Researcher: How does a small helical binder grip a patch of exposed leucines and isoleucines while satisfying the polar and charged groups among them? That is the problem posed by this site on a response regulator receiver domain-containing protein from Thermosporothrix.

The target sequence is: MRLVMVIDHSLITRKIVKISLSRAGYDVVTFADCIQAYKRINETPPDLLLIGTEFEGMNGYEFAHLLRAHPEFANLPLLFLARRGGLVERFKARMAGGVGIVTKPLIVRELVAQVQKVLDERAEHPLADLPTTHLPSIPDNTENTQ

The starting minibinder is: LLEALLRLPFRSEAEMRAYFRGFNRRLDDRVARAMGAGALTFETQRRFYAIDEARSIAFRYHLEKLRRAAQ

The two are predicted to dock like this:
Amino acid sequence: MRLVMVIDHSLITRKIVKISLSRAGYDVVTFADCIQAYKRINETPPDLLLIGTEFEGMNGYEFAHLLRAHPEFANLPLLFLARRGGLVERFKARMAGGVGIVTKPLIVRELVAQVQKVLDERAEHPLADLPTTHLPSIPDNTENTQ
Amino acid sequence: LLEALLRLPFRSEAEMRAYFRGFNRRLDDRVARAMGAGALTFETQRRFYAIDEARSIAFRYHLEKLRRAAQ
């Protein structure tokens, strides 16, 4: 069973996501803050991480940047949970290495579909052109290692 | 709601934390029931978020107030 981790300060978001994805057949763990989540990621990495964009302290984009500095998490899929999904938010999410944004208020059917799509794409493409999962790979240009 | 939560007369951090733990449990149950009944509309969801925001503001206010008083 696939493990989905949710980090969001809102009890409402954590509860809706946990119920929705558990009903869809995923194991779900939730955290209100990044510190406890980070400890769990190091113990048992999830297959997908959903991160809220605002926390007391470190925000979700900052946490994503921290995770991406570690080679073992370079390919961990990240979805951001945000109130807005405009061009600015998409840019921030892309710069932090996220694969997309889920907007609030949540639409359960769309949340489940987006999670399934990301996890299905991960399973179909377990290898990139050059593996970056163990090394901080530095492709000097943008050939086709996207 | 926020005004009522700000006026609560907590005497200790322990009392305040116990109150908000109960508040959170009740809110969690309401969300679960709404989802089980198929009643999680955008309006209901927005109402839940507004309640949780008021709780968060009030919790922070009381925490800060009680810790100052303990100094």

Modeller: All the structures and outcomes here are computed, and none is measured. The binder's second and third helices, with the loop between them, face a target helix carrying L11, I12, K15 and I16, and a target loop around P105. Substitutions are always in the binder, and the partners they touch belong to the target.

Researcher: The first trial is L40M+Y49K. L40, in the loop, rests on target I16, while Y49, on helix 3, touches I12 and K104 and hydrogen-bonds to T13. What happens?

Modeller: It ranks far lower than the start, with no reliable placement on the target. Putting a charge where a ring covered I12 could be costly, but the two substitutions cannot be separated.

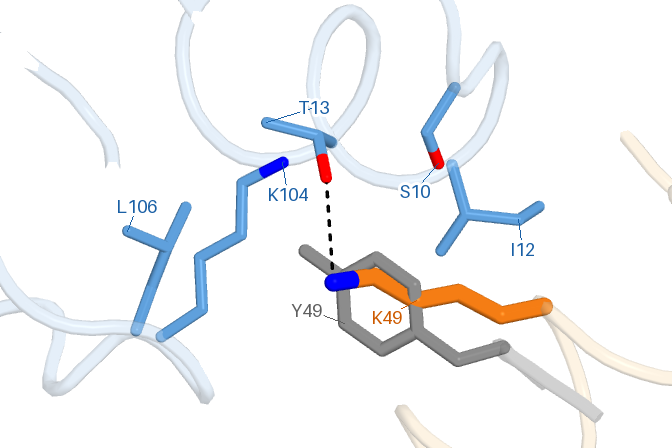
Y49K near target I12, T13 and K104, with the old side chain gray, the new one orange and target residues blue. Here and below, any dashes link polar atoms that lie close in one sampled model; the text goes by what most predictions agree on, which may be fewer bonds.

Researcher: What about Q45I? This helix 3 glutamine lies against target I16, P105 and L106, and hydrogen-bonds to the L106 backbone.

Modeller: Predicted binding is much weaker, and the binder's position becomes uncertain. Isoleucine has no amide, so it probably leaves that backbone group without a partner.

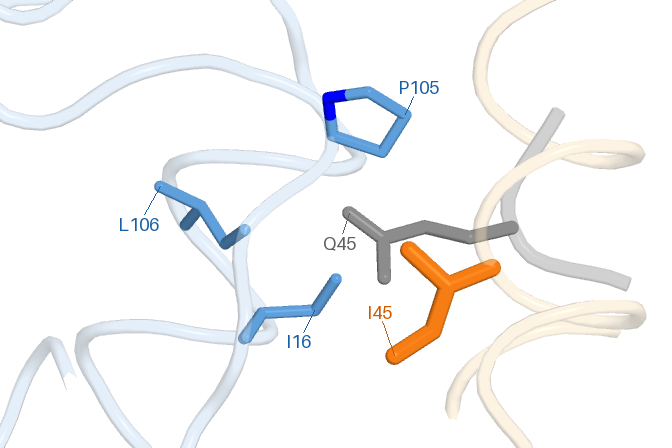
Q45I beside target I16, P105 and L106.

Researcher: L27A shortens a helix 2 leucine that sits on target I12. How does it fare?

Modeller: It comes out far behind in the prediction, without a dependable arrangement. A methyl group is presumably too short to cover I12.

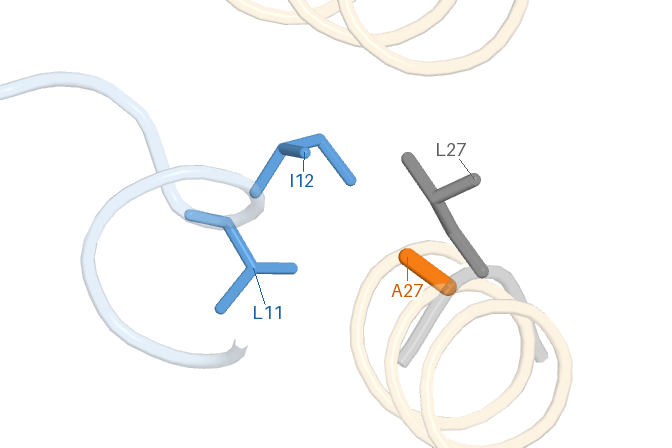
L27A with target L11 and I12.

Researcher: Next is A32L+Q45M. A32, on helix 2, only grazes target K15 and I19, and Q45 makes that backbone hydrogen bond.

Modeller: The pair ranks much lower, and no clear binding mode emerges. Losing the amide is a plausible cause, though leucine might also crowd the interface.

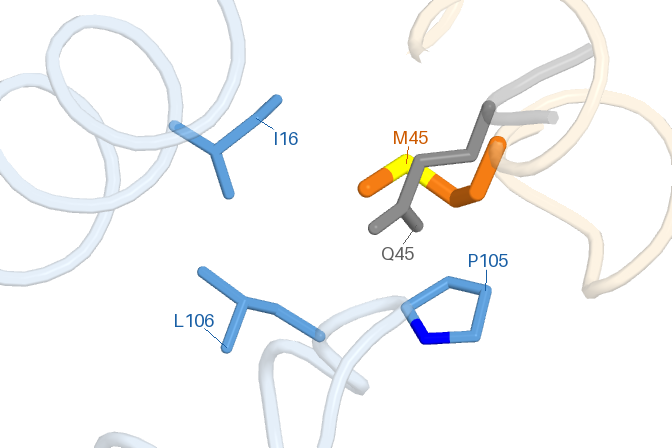
Q45M among target I16, P105 and L106.

Researcher: And L27R+R46T? L27 covers target I12, and R46, on helix 3, leans on P105.

Modeller: Predicted binding is far weaker, with no trustworthy geometry. Arginine would bring a charge onto a hydrophobic spot, but threonine's share is unknown.

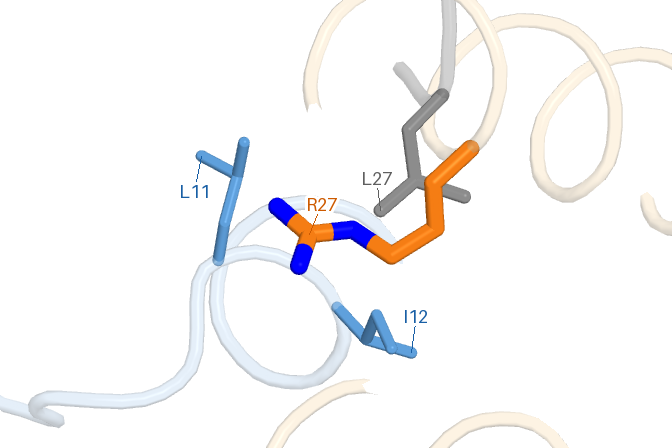
L27R near target L11 and I12.

Researcher: Y49L puts leucine in place of the tyrosine touching target I12, T13 and K104. What follows?

Modeller: It falls far behind in the prediction, and the complex is poorly defined. Hydrophobicity alone seems insufficient, since leucine has neither the flat ring nor the hydroxyl for T13.

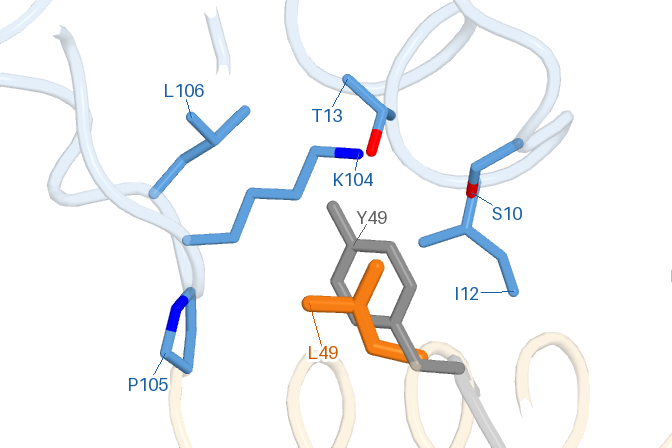
Y49L facing target I12, T13 and K104.

Researcher: What does Q45M do alone, replacing the glutamine between target I16 and the L106 backbone?

Modeller: It ranks far lower, again with no settled placement, so A32L is not needed for such a drop. Methionine roughly matches glutamine's length and flexibility, which points to the hydrogen bond as the missing ingredient.

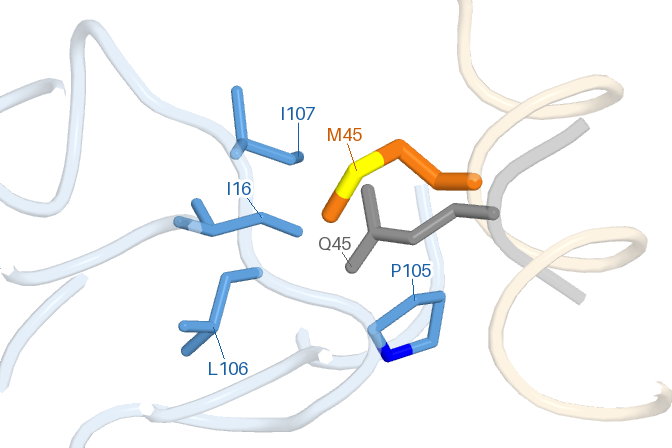
Q45M alongside target I16, P105 and L106.

Researcher: Y49W enlarges the ring that meets target I12 and K104 and removes the hydroxyl bonded to T13. Where does it land?

Modeller: It comes out behind in the prediction, though less severely than leucine. Tryptophan keeps I12 and K104 and adds P105, but loses the T13 bond. The extra packing apparently cannot replace tyrosine's particular fit.

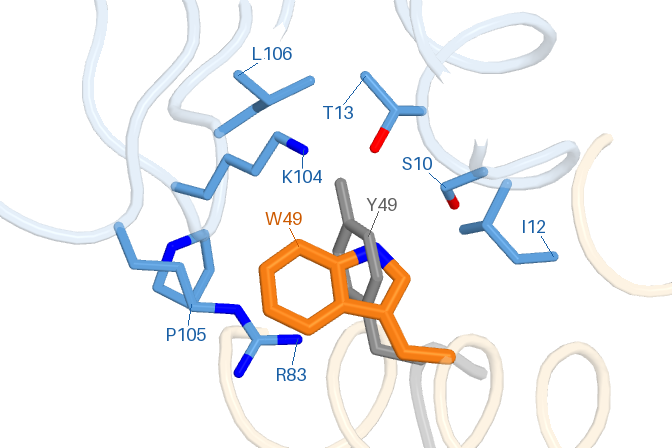
Y49W with target I12, T13, K104 and P105.

Researcher: Now L40I+D52N. L40 touches target I16, and D52, on helix 3, hydrogen-bonds to S10 and lies against I12.

Modeller: Predicted binding is much weaker, and the docking is uncertain. Either the altered branching or the lost charge could be responsible.

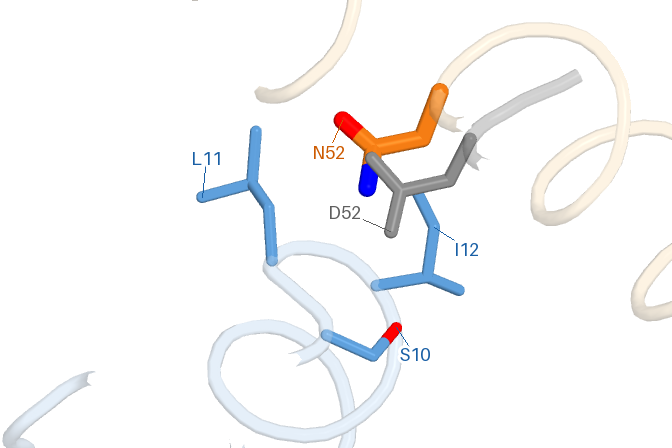
D52N near target S10, L11 and I12.

Researcher: And D52N by itself, at that contact with target S10 and I12?

Modeller: That also ranks far lower. Asparagine touches L11 and I12, but the S10 hydrogen bond is gone. S10 sits at the start of a target helix, where a carboxylate can accept hydrogen bonds and complement the helix dipole. A neutral amide probably does this less well.

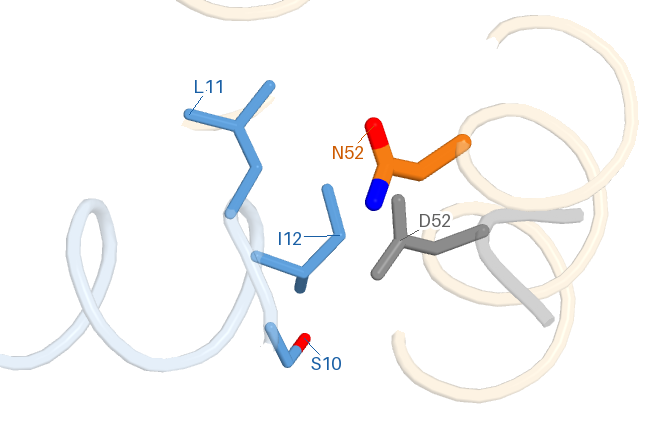
D52N against target S10, L11 and I12.

Researcher: R46E reverses the charge of the residue leaning on target P105. What does that do?

Modeller: The ranking is essentially unchanged, so the starting design remains the current lead. Glutamate keeps the P105 contact and forms a salt bridge with target R83. An exposed ion pair may gain little over contact with water.

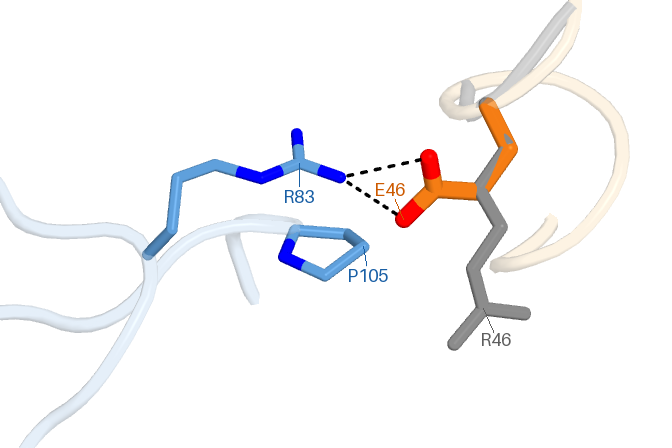
R46E with target R83 and P105, the old binder overlaid on the new pose.

Researcher: Consider D28W+G36W, both on helix 2. D28 packs against target K15 and forms a salt bridge with it, while G36 scarcely reaches R23.

Modeller: This comes out far behind in the prediction. W28 touches L11, R14 and K15 without the salt bridge, and W36 only brushes I19 and R23. Lost charge or excess bulk could explain it, and neither substitution is isolated.

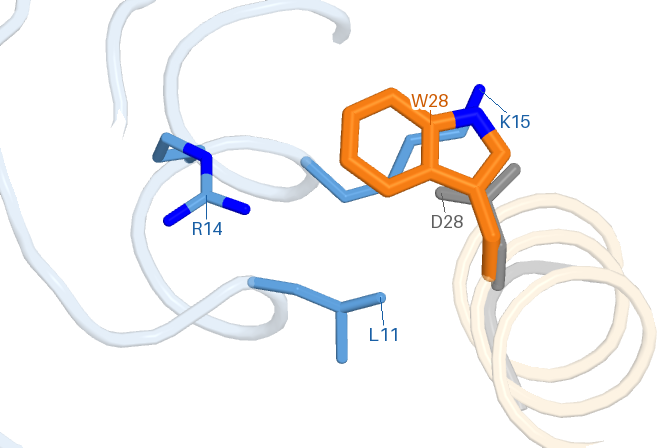
D28W beside target L11, R14 and K15.

Researcher: D28E lengthens that same partner of target K15 by one carbon. What is the result?

Modeller: It ranks higher and becomes the current lead. E28 still lies against K15, although the salt bridge is not seen. A longer acid may fit more comfortably, and glutamate favors helices more than aspartate does, but the contacts do not explain the gain.

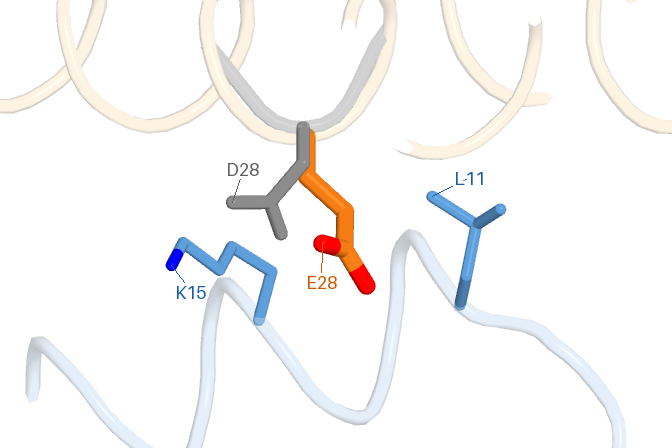
D28E near target L11 and K15.

Researcher: With E28 carried forward, L27 touches both target L11 and I12. How does L27F compare?

Modeller: Predicted binding is far weaker. F27 retains only I12, and binder R46 leaves P105, even as E28 gains L11 and a K15 salt bridge. Taken with the alanine result, this suggests a space suited to leucine's size and shape.

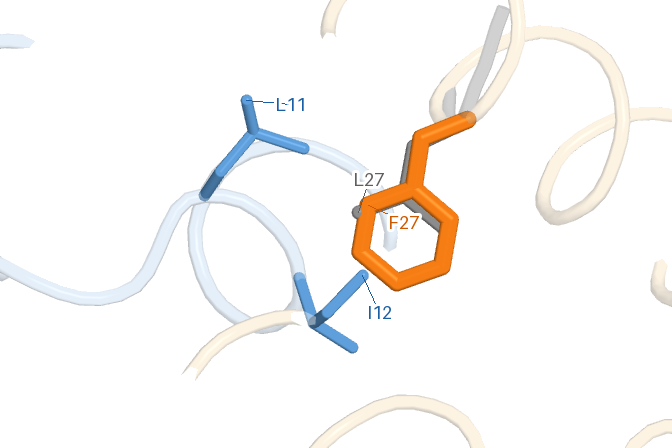
L27F with target L11 and I12, the old binder superimposed on the new pose.

Researcher: Next comes F42N+Y49R. F42, on helix 3, covers target P105 and I107, and Y49 now touches I12 and bonds to T13.

Modeller: It ranks lower than the current lead. N42 keeps only P105, while R49 loses both tyrosine contacts and sits near the positive target R83, where repulsion is plausible. Elsewhere, binder E28 gains L11 and R46 loses P105.

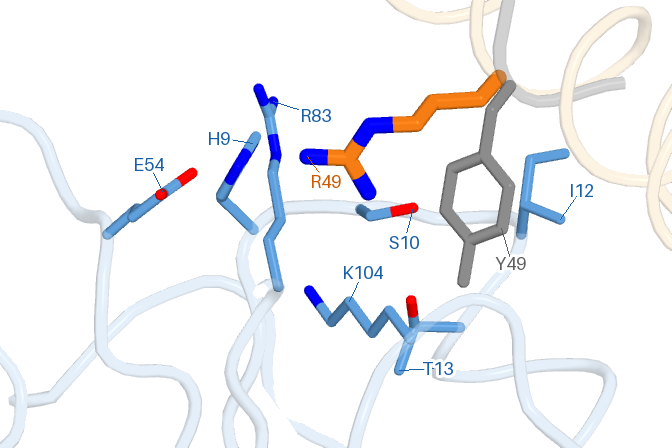
Y49R among target I12, T13 and R83.

Researcher: What of L40F+R46L, where the old residues touch target I16 and P105 respectively?

Modeller: The prediction puts it about level with the current lead, and it is not kept. F40 and L46 preserve those same contacts, so both positions seem to allow some variety, unless their effects cancel.

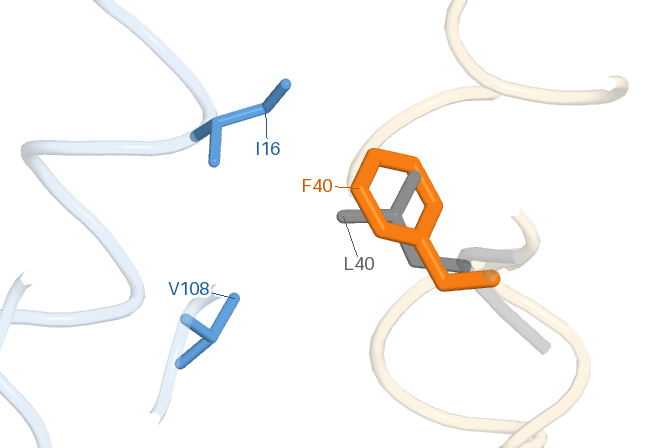
L40F near target I16 and V108.

Researcher: And F42N alone, removing the ring from target P105 and I107?

Modeller: Predicted binding stays about the same, and the current lead stands. N42 holds P105 but loses I107, while binder E28 gains L11. The ring looks dispensable, which implicates Y49R in the earlier pair's decline.

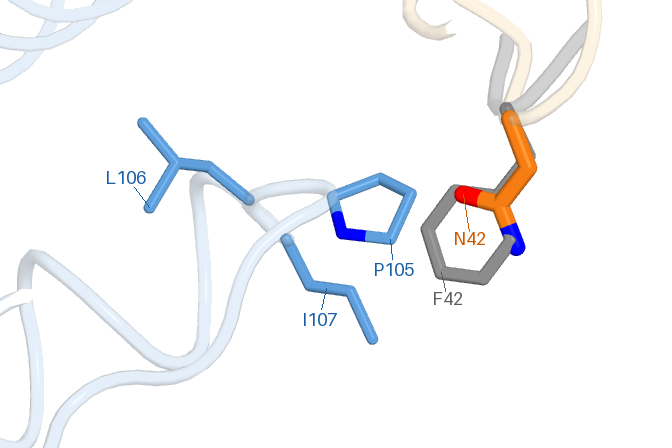
F42N beside target P105, L106 and I107.

Researcher: How about G36A+S56N? G36 just skims target R23, and binder S56, on helix 3, has no consistent partner.

Modeller: It comes out ahead in the prediction and becomes the current lead. A36 still only skims R23, N56 lightly touches target H9, and binder E28 gains L11. Alanine may steady helix 2, but these small contact changes explain little, and neither substitution can take the credit alone.

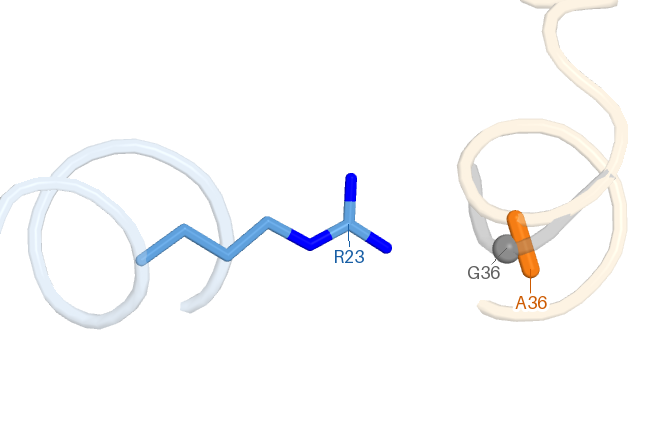
G36A next to target R23.

Researcher: Which design is best overall?

Modeller: That one, carrying D28E+G36A+S56N. It ranks far higher than the start, and its interface is confidently predicted.

Its sequence is: LLEALLRLPFRSEAEMRAYFRGFNRRLEDRVARAMAAGALTFETQRRFYAIDEARNIAFRYHLEKLRRAAQ

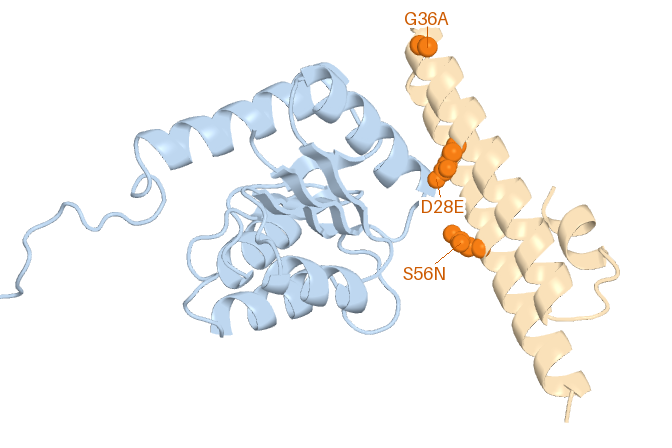
The final complex, with the target pale blue, the binder pale orange and the side chains that differ from the start as orange spheres.

Researcher: So what does this target want from a binder?

Modeller: The predictions favor a closely fitted hydrophobic patch with specific polar anchors. Binder L27 covers target L11 and I12, with N24 also on L11 and F48 on I12, while V31 meets K15, and M35 and L40 cover I16. Of the side chains tried, the anchors do best as glutamine at 45 for the L106 backbone, tyrosine at 49 for I12 and T13, and aspartate at 52 for S10 and the L11 backbone. Binder R60 also pairs with target E56 in the final model, though no trial probes it.

Glutamate is favored at binder position 28, as is alanine at 36 combined with asparagine at 56, while 42, 46 and probably 40 are more forgiving. The predictions argue against resizing L27, trading polar anchors for hydrophobic bulk, neutralizing D52, putting a positive charge at 49, or installing tryptophans at 28 and 36 together.